Side-chain swaps in a minibinder for a Corynebacterium 5-formyltetrahydrofolate cyclo-ligase

The target was 5-formyltetrahydrofolate cyclo-ligase, an enzyme of folate metabolism, from Corynebacterium. Its site combined a largely nonpolar helical surface with neighbouring loops, and the binder was a 68-residue miniprotein. All structures were predicted, and every statement about binding rests on computed assessments of their interfaces, not on measurement.

Target sequence: MDSKTAVRATTRGAREALEQKMLIDVPLVTHLLTHLRTLSPHRVAAYSPLPTEPGGTALLPALVEEGYEVLLPVTLAGGELQWAVYAPGELAPGAFYDIAEPTGPRLPSTVLSTCDVIIVPALGVDRTGVRLGQGAGYYDRALLHAHHQPRIALVYDNEVHDSLPADPHDQPVHTAVTPSGVVSFPS

Starting binder sequence: MTERELELYELFIRAEIKQLYLEGKVDKIYEYFDKEAKNLSEEVKKKIEEVIEEAEEKGYEKYFGLDN

Here is the predicted structure of the unmutated complex.
Amino acid sequence: MDSKTAVRATTRGAREALEQKMLIDVPLVTHLLTHLRTLSPHRVAAYSPLPTEPGGTALLPALVEEGYEVLLPVTLAGGELQWAVYAPGELAPGAFYDIAEPTGPRLPSTVLSTCDVIIVPALGVDRTGVRLGQGAGYYDRALLHAHHQPRIALVYDNEVHDSLPADPHDQPVHTAVTPSGVVSFPS
Amino acid sequence: MTERELELYELFIRAEIKQLYLEGKVDKIYEYFDKEAKNLSEEVKKKIEEVIEEAEEKGYEKYFGLDN
């Protein structure tokens, strides 16, 4: 078994077994919002969390309530992401995955370069900023359009590892936000 | 608990109730929060009750702005 696959399976299993998720997600979103205020963004790239993902159902409403313009990904064939501005109530199941996607006008992959901050899904991070994703490479390709923006992963405390396996194309993150706080990685 | 933390809890509560409504699971709202609220403060538990009461009084569609 590939070591990345084993870590992904462990993370997914622990997330599915998580109890009292609201009690854990509130501190996580609180730390995220506090950190975002130090960055003073206008446009934030984010994602629509699955039911078991960190931040849960309040992540997107919280970002909108803070006054940010939020871009959400739209999956295309061939591993490409496009984007659309999130408007509350304007999500639908995506064409390729049963993941909520924005229904507004599509923006090209390159629009990510206009974001001030990028919130990236992750199944784990390590102390050097390695990010473990779902394995399809969508964000690794998308982040090539956004070289200089702060990249924030949302993970639970047990998903911050001393070291994770990494491949040459894996794109790192700069910080992780957990229920316990904000963790910054070396540049 | 800070006022900002309570506001964030209220946002979570509204989002969870809205999701349950959209899934046709209004009858599961109390069961869901009984499990999730086990270690939450009385202040948050009171907020859960307030949001449910308001949504029921206005009607879920109107409370969440889903009516056209």

In the starting model, the binder's first helix lay across the site, with L8, Y9 and F12 against a patch that included target M22, V26 and V29. Binder L11, A15 and E16 faced target T57, P61 and A62, while the second helix and the following loop reached target Q20, M22 and L23. Each variant was built on, and compared with, the best design at that point, called the parent.

The first variant carried N39D, at a binder loop residue that hydrogen-bonded to target Q20 and rested against it. The swap was predicted to be harmless, with no gain to justify keeping it. D39 preserved both interactions and added a backbone hydrogen bond to Q20. Aspartate has nearly the shape of asparagine and also accepts hydrogen bonds, which probably let it stand in.

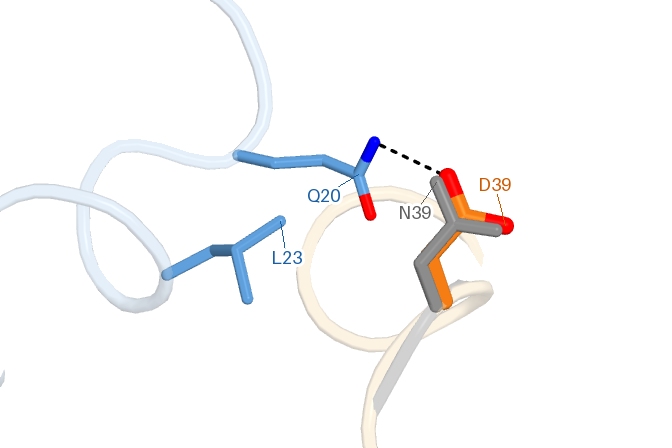
Binder N39D is shown with target Q20 and L23, with the old side chain in gray, the new one in orange and target residues in blue. These views use one predicted model apiece and draw its polar contacts as dashes; the text goes by what most predictions agree on, which may be fewer bonds.

N39Q lengthened the same Q20-bonded side chain by a methylene group. Predicted binding was about the same, and N39 stayed. Q39 lay against target Q20 and L23 without the hydrogen bond, suggesting that the bond was worth little or that the added contact made up for it.

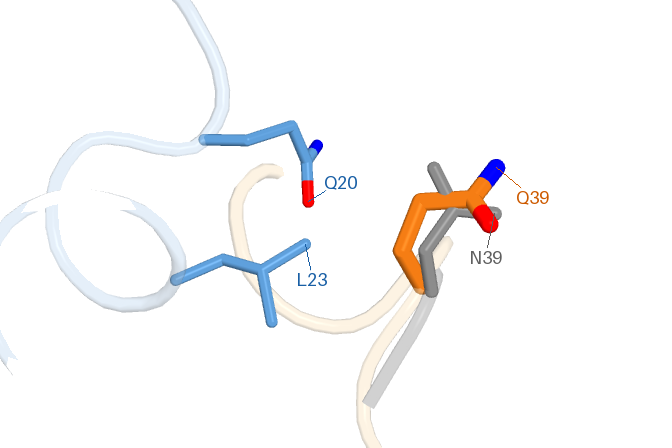
Binder N39Q is shown with target Q20 and L23.

The next variant combined E36A and L40H. Binder E36, in the second helix, had touched target Q20 and hydrogen-bonded to the backbone of M22, while L40, in the loop, had met target L23. The pair was predicted to be harmful and was discarded. No reliable bound arrangement emerged. Removing a hydrogen-bonding group or placing a polar ring beside leucine could each have been responsible, and the two effects could not be separated.

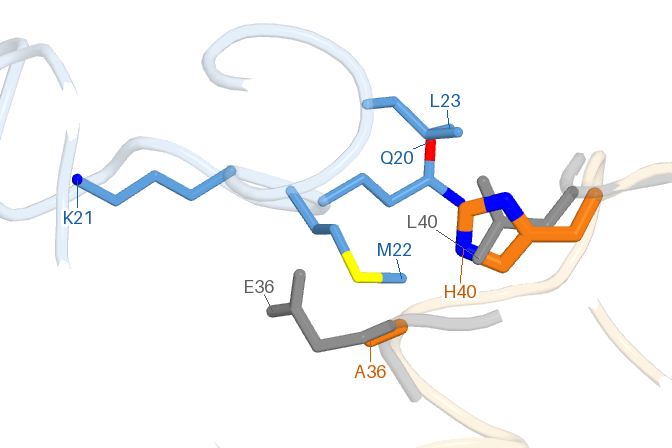
Binder E36A and L40H are shown with target Q20, K21, M22 and L23.

E16L and F33R were also made together. Binder E16 had leaned on target T57 and hydrogen-bonded to it, and binder F33 had contacted target M22. Predicted binding was weaker, so neither was kept. The binder again could not be placed with confidence. Leucine cannot make the side-chain bond to threonine, and charged arginine is a poor partner for methionine, but the loss could not be assigned to either alone.

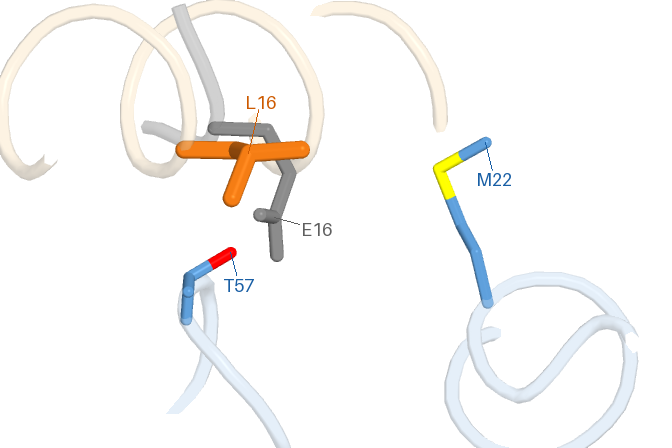
Binder E16L is shown with target M22 and T57.

K35S shortened a lysine in the binder's second helix that only grazed target Q20. The swap was predicted to be harmless, and the parent stood. S35 was just as marginal a contact, so the side chain here probably contributed little.

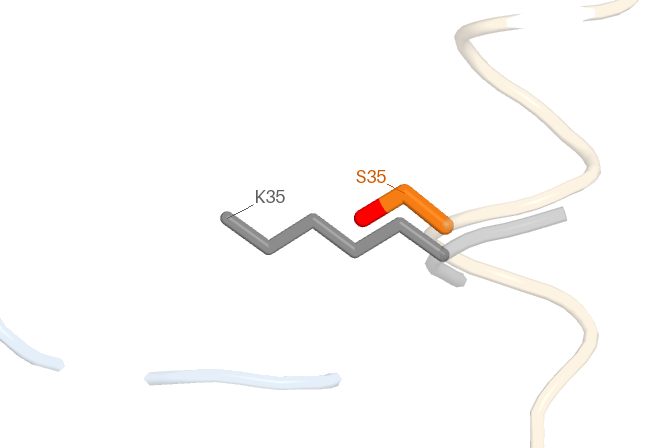
Binder K35S is shown, with no target residue near enough to be drawn.

L11I and A15S changed the first helix, where binder L11 had rested on target P61 and A62, and A15 on T57. Together they were predicted to be helpful, and this variant became the parent. I11 now lay against target E65, S15 touched both T57 and A58, and binder F12 lost its contact with target G55. A branched residue beside a small polar one may have seated the helix better, although neither swap could be credited individually.

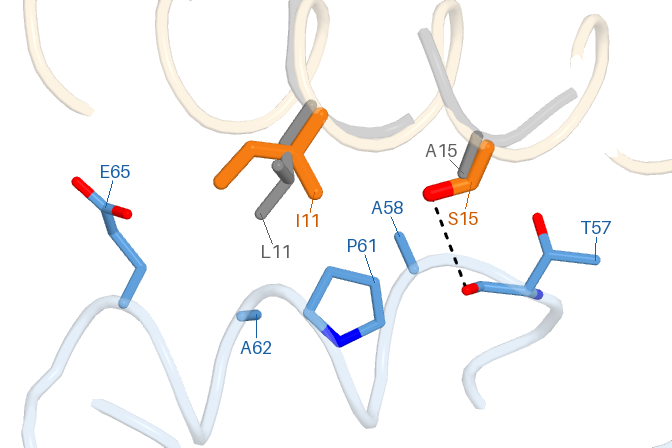
Binder L11I and A15S are shown with target T57, A58, P61, A62 and E65.

E16K reversed the charge of the binder residue that hydrogen-bonded to target T57. Predicted binding hardly moved, and E16 was retained. K16 only brushed T57. Elsewhere, binder L8 exchanged target V26 for L33, and binder R4 stopped packing against target R37. The T57 hydrogen bond thus appeared dispensable in this parent.

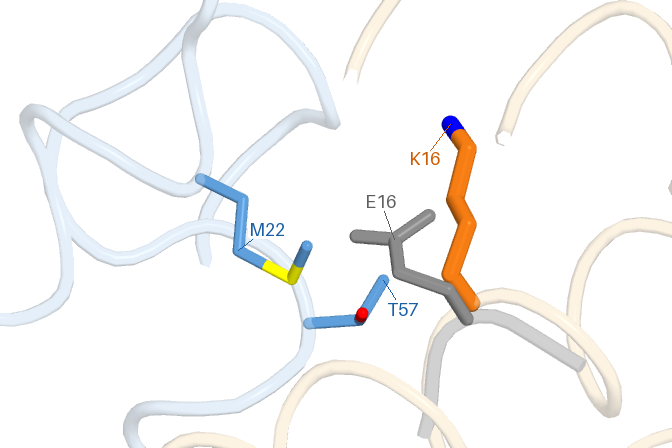
Binder E16K is shown with target M22 and T57.

S15W put the largest side chain where the binder's serine had touched target T57 and A58. It was predicted to be very harmful and was dropped. W15 kept T57, left A58 and reached target P61 and P88, while binder E36 lost its hydrogen bond to the target M22 backbone. The indole probably needed more room than was available, disturbing the fit some distance away.

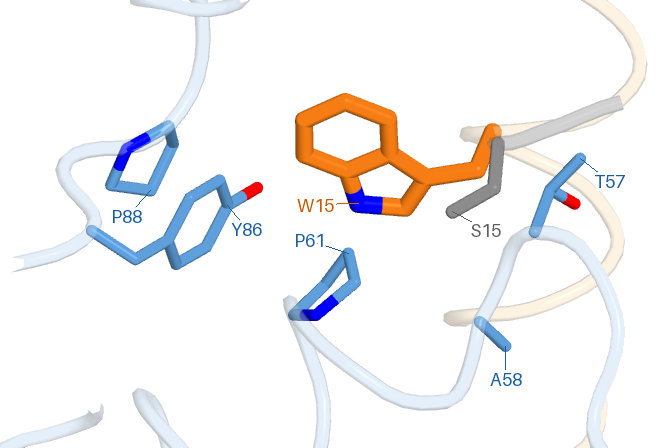
Binder S15W is shown with target T57, A58, P61, Y86 and P88.

In L8F, an aromatic ring replaced the binder leucine that sat on target V26, V29 and T30. Predicted binding was much weaker, and the parent was unchanged. F8 contacted T30 and L33 but neither valine. Binder R4 no longer packed on target R37, and the bond from binder E36 to the target M22 backbone disappeared. A rigid, flat ring apparently could not settle against the valines as an aliphatic chain did.

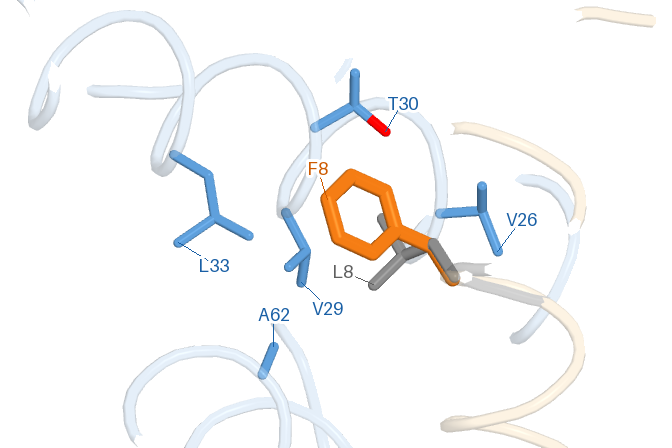
Binder L8F is shown with target V26, V29, T30, L33 and A62.

L8G removed that leucine's side chain from target V26, V29 and T30 altogether. This swap was predicted to be strongly harmful and was rejected. The model gave no dependable placement of the binder. Glycine offers nothing to cover a nonpolar patch and tends to destabilize helices, either of which could have mattered.

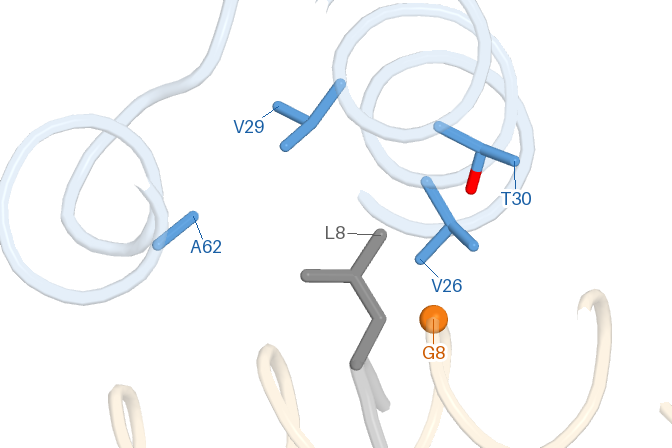
Binder L8G is shown with target V26, V29, T30 and A62.

L8M offered the same target residues, V26, V29 and T30, an unbranched chain in place of leucine. Predicted binding was stronger, and M8 was carried forward. Methionine held on to V26 and V29 but not T30, and binder R4 ceased to pack against target R37. Its flexibility may have allowed a closer fit to the valines, and easing contact between like-charged arginines may have helped. That arginine contact had also been lost with E16K and L8F, however, without benefit.

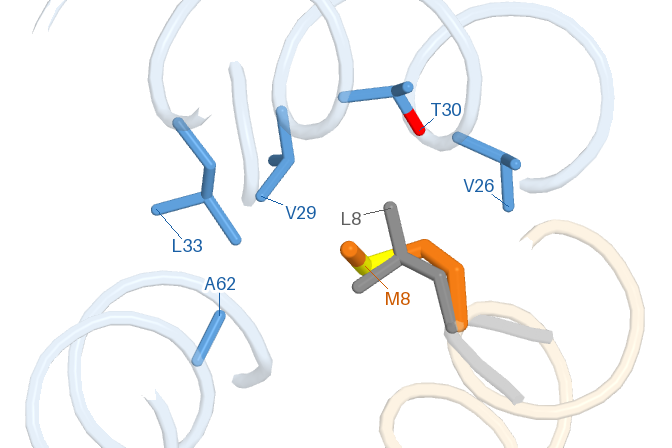
Binder L8M is shown with target V26, V29, T30, L33 and A62.

S15I placed a branched hydrophobic residue at the binder position facing target T57 and A58. The result was far weaker predicted binding, so serine remained. I15 touched T57, A58 and P61, and binder R4 and Y9 gained contacts with target T30 and L23, respectively. However, binder Q19 left target T57, and E36 again lost its bond to the target M22 backbone. As with tryptophan, extra bulk probably displaced the helix, and the added contacts did not compensate.

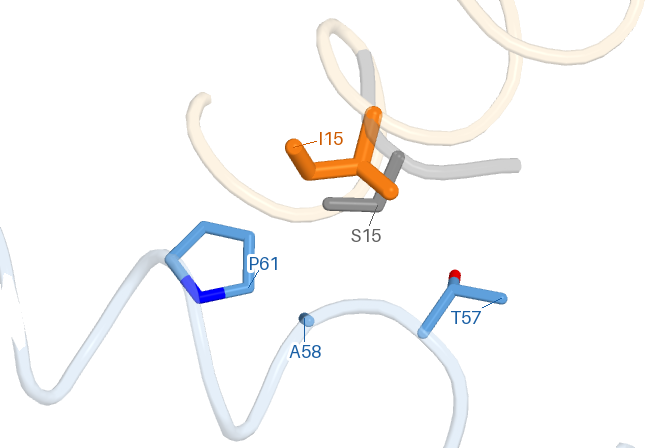
Binder S15I is shown with target T57, A58 and P61.

I11W enlarged the binder residue that lay against target E65. It was predicted to be very harmful and was not adopted. W11 touched both P61 and E65, while binder Q19 lost contact with target T57. Since leucine and isoleucine had both been accommodated, the ring system was probably too large for this part of the interface.

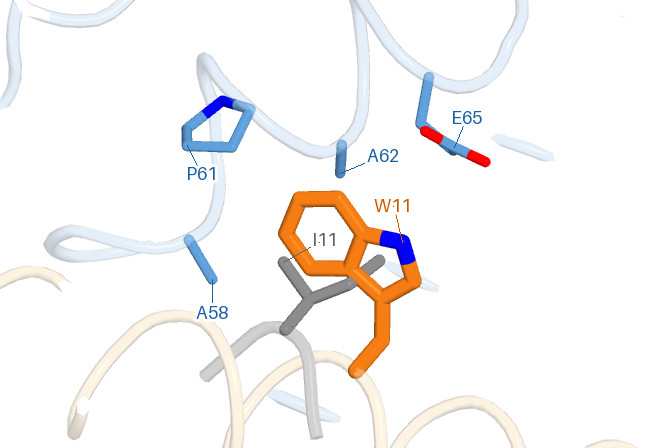
Binder I11W is shown with target A58, P61, A62 and E65.

L40A trimmed the binder loop residue resting on target L23. The swap was predicted to be helpful, and it entered the parent. A40 still touched L23, binder Y9 now reached it too, and the backbone hydrogen bond to target Q20 from binder K35 gave way to one from K38. The bond between binder E16 and target T57 was lost, as was the contact between binder F33 and target M22. The smaller side chain may have let the loop settle closer, although these mixed changes did not clearly explain the gain.

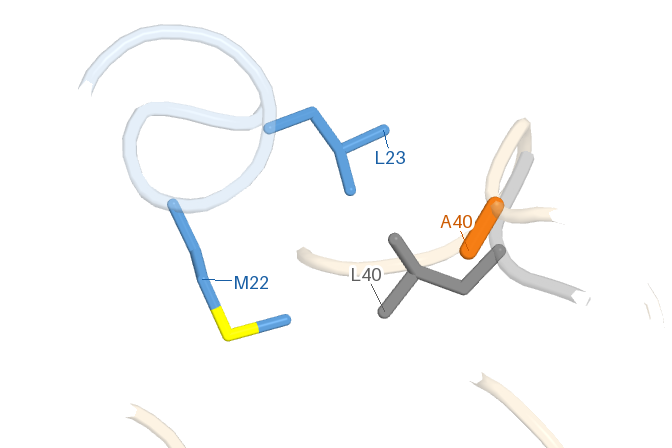
Binder L40A is shown with target M22 and L23.

Y9F removed the hydroxyl from the binder tyrosine that covered target M22, L23 and V26. Predicted binding was weaker, and tyrosine was kept. F9 touched the same residues, while binder M8 gained target A62 and binder F33 regained target M22. The contacts did not account for the decline, and no hydrogen bond from the hydroxyl to the target had been identified.

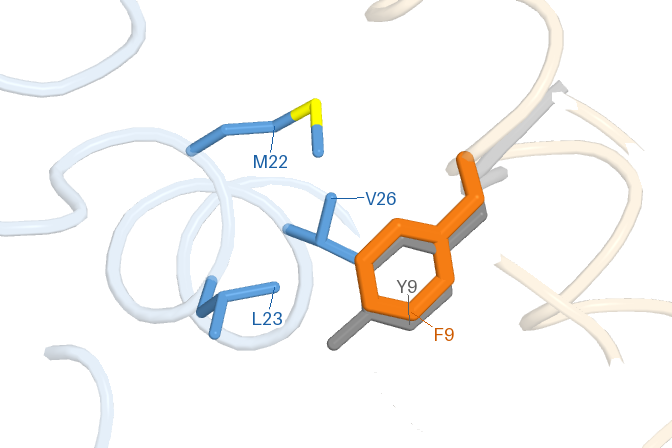
Binder Y9F is shown with target M22, L23 and V26.

N39T altered the binder loop residue that, in this parent, touched target Q20 and bonded to it through the backbone. It was predicted to be harmless but brought no advantage, leaving the parent in place. T39 retained those interactions and added a further hydrogen bond to Q20, and binder F33 again met target M22. As with the earlier swaps at this position, side-chain bonding to Q20 seemed to matter little.

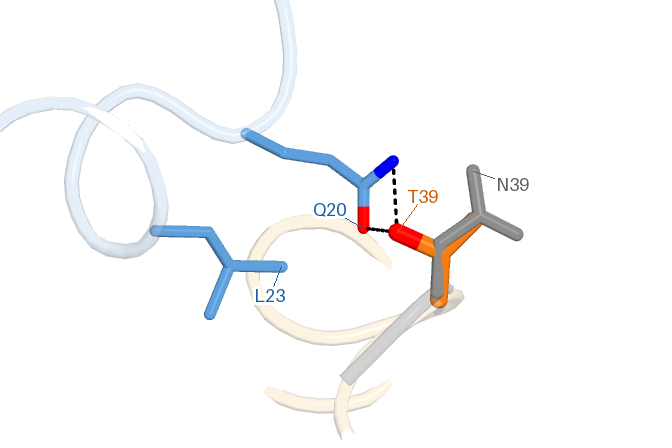
Binder N39T is shown with target Q20 and L23.

The best design overall carried L8M, L11I, A15S and L40A. Its predicted binding was much stronger than that of the starting design, and its interface was modelled with confidence.

Final binder sequence: MTERELEMYEIFIRSEIKQLYLEGKVDKIYEYFDKEAKNASEEVKKKIEEVIEEAEEKGYEKYFGLDN

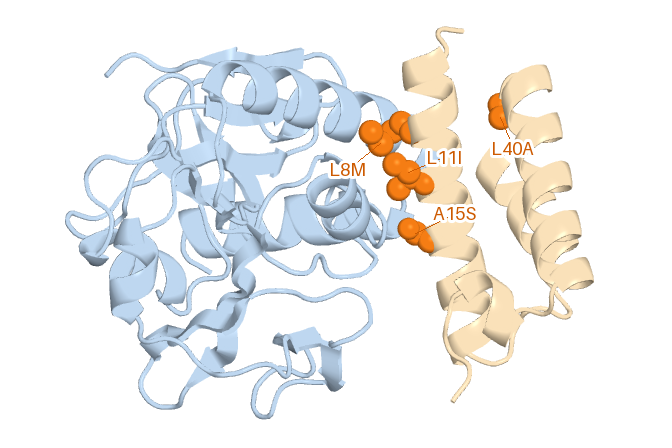
The final complex is shown with the target in pale blue, the binder in pale orange and the side chains that differ from the start as orange spheres.

Taken together, the predictions favored a first helix that covered target M22, L23, V26 and V29 with closely fitting, largely nonpolar side chains. Binder position 8 did best with flexible methionine, which also reached target L33 in the final model, and poorly with phenylalanine or glycine. Position 9 favored tyrosine over phenylalanine. F12 spanned target M22, D25, V26, V29 and A58, and I13 also met M22, although neither was varied. Toward target T57, A58 and E65, the favored combination was isoleucine at 11 with a small residue, serine, at 15.

At target Q20 and L23, the predictions favored alanine at binder position 40 and a loop able to hydrogen-bond through its backbone, while position 39 accepted several polar side chains. Binder E36 ended up bonded to the target K21 backbone, but its value was never tested alone. The clearest things to avoid were bulk at positions 11 and 15 and a rigid ring or missing side chain at 8, since fit appeared to matter more than added contacts.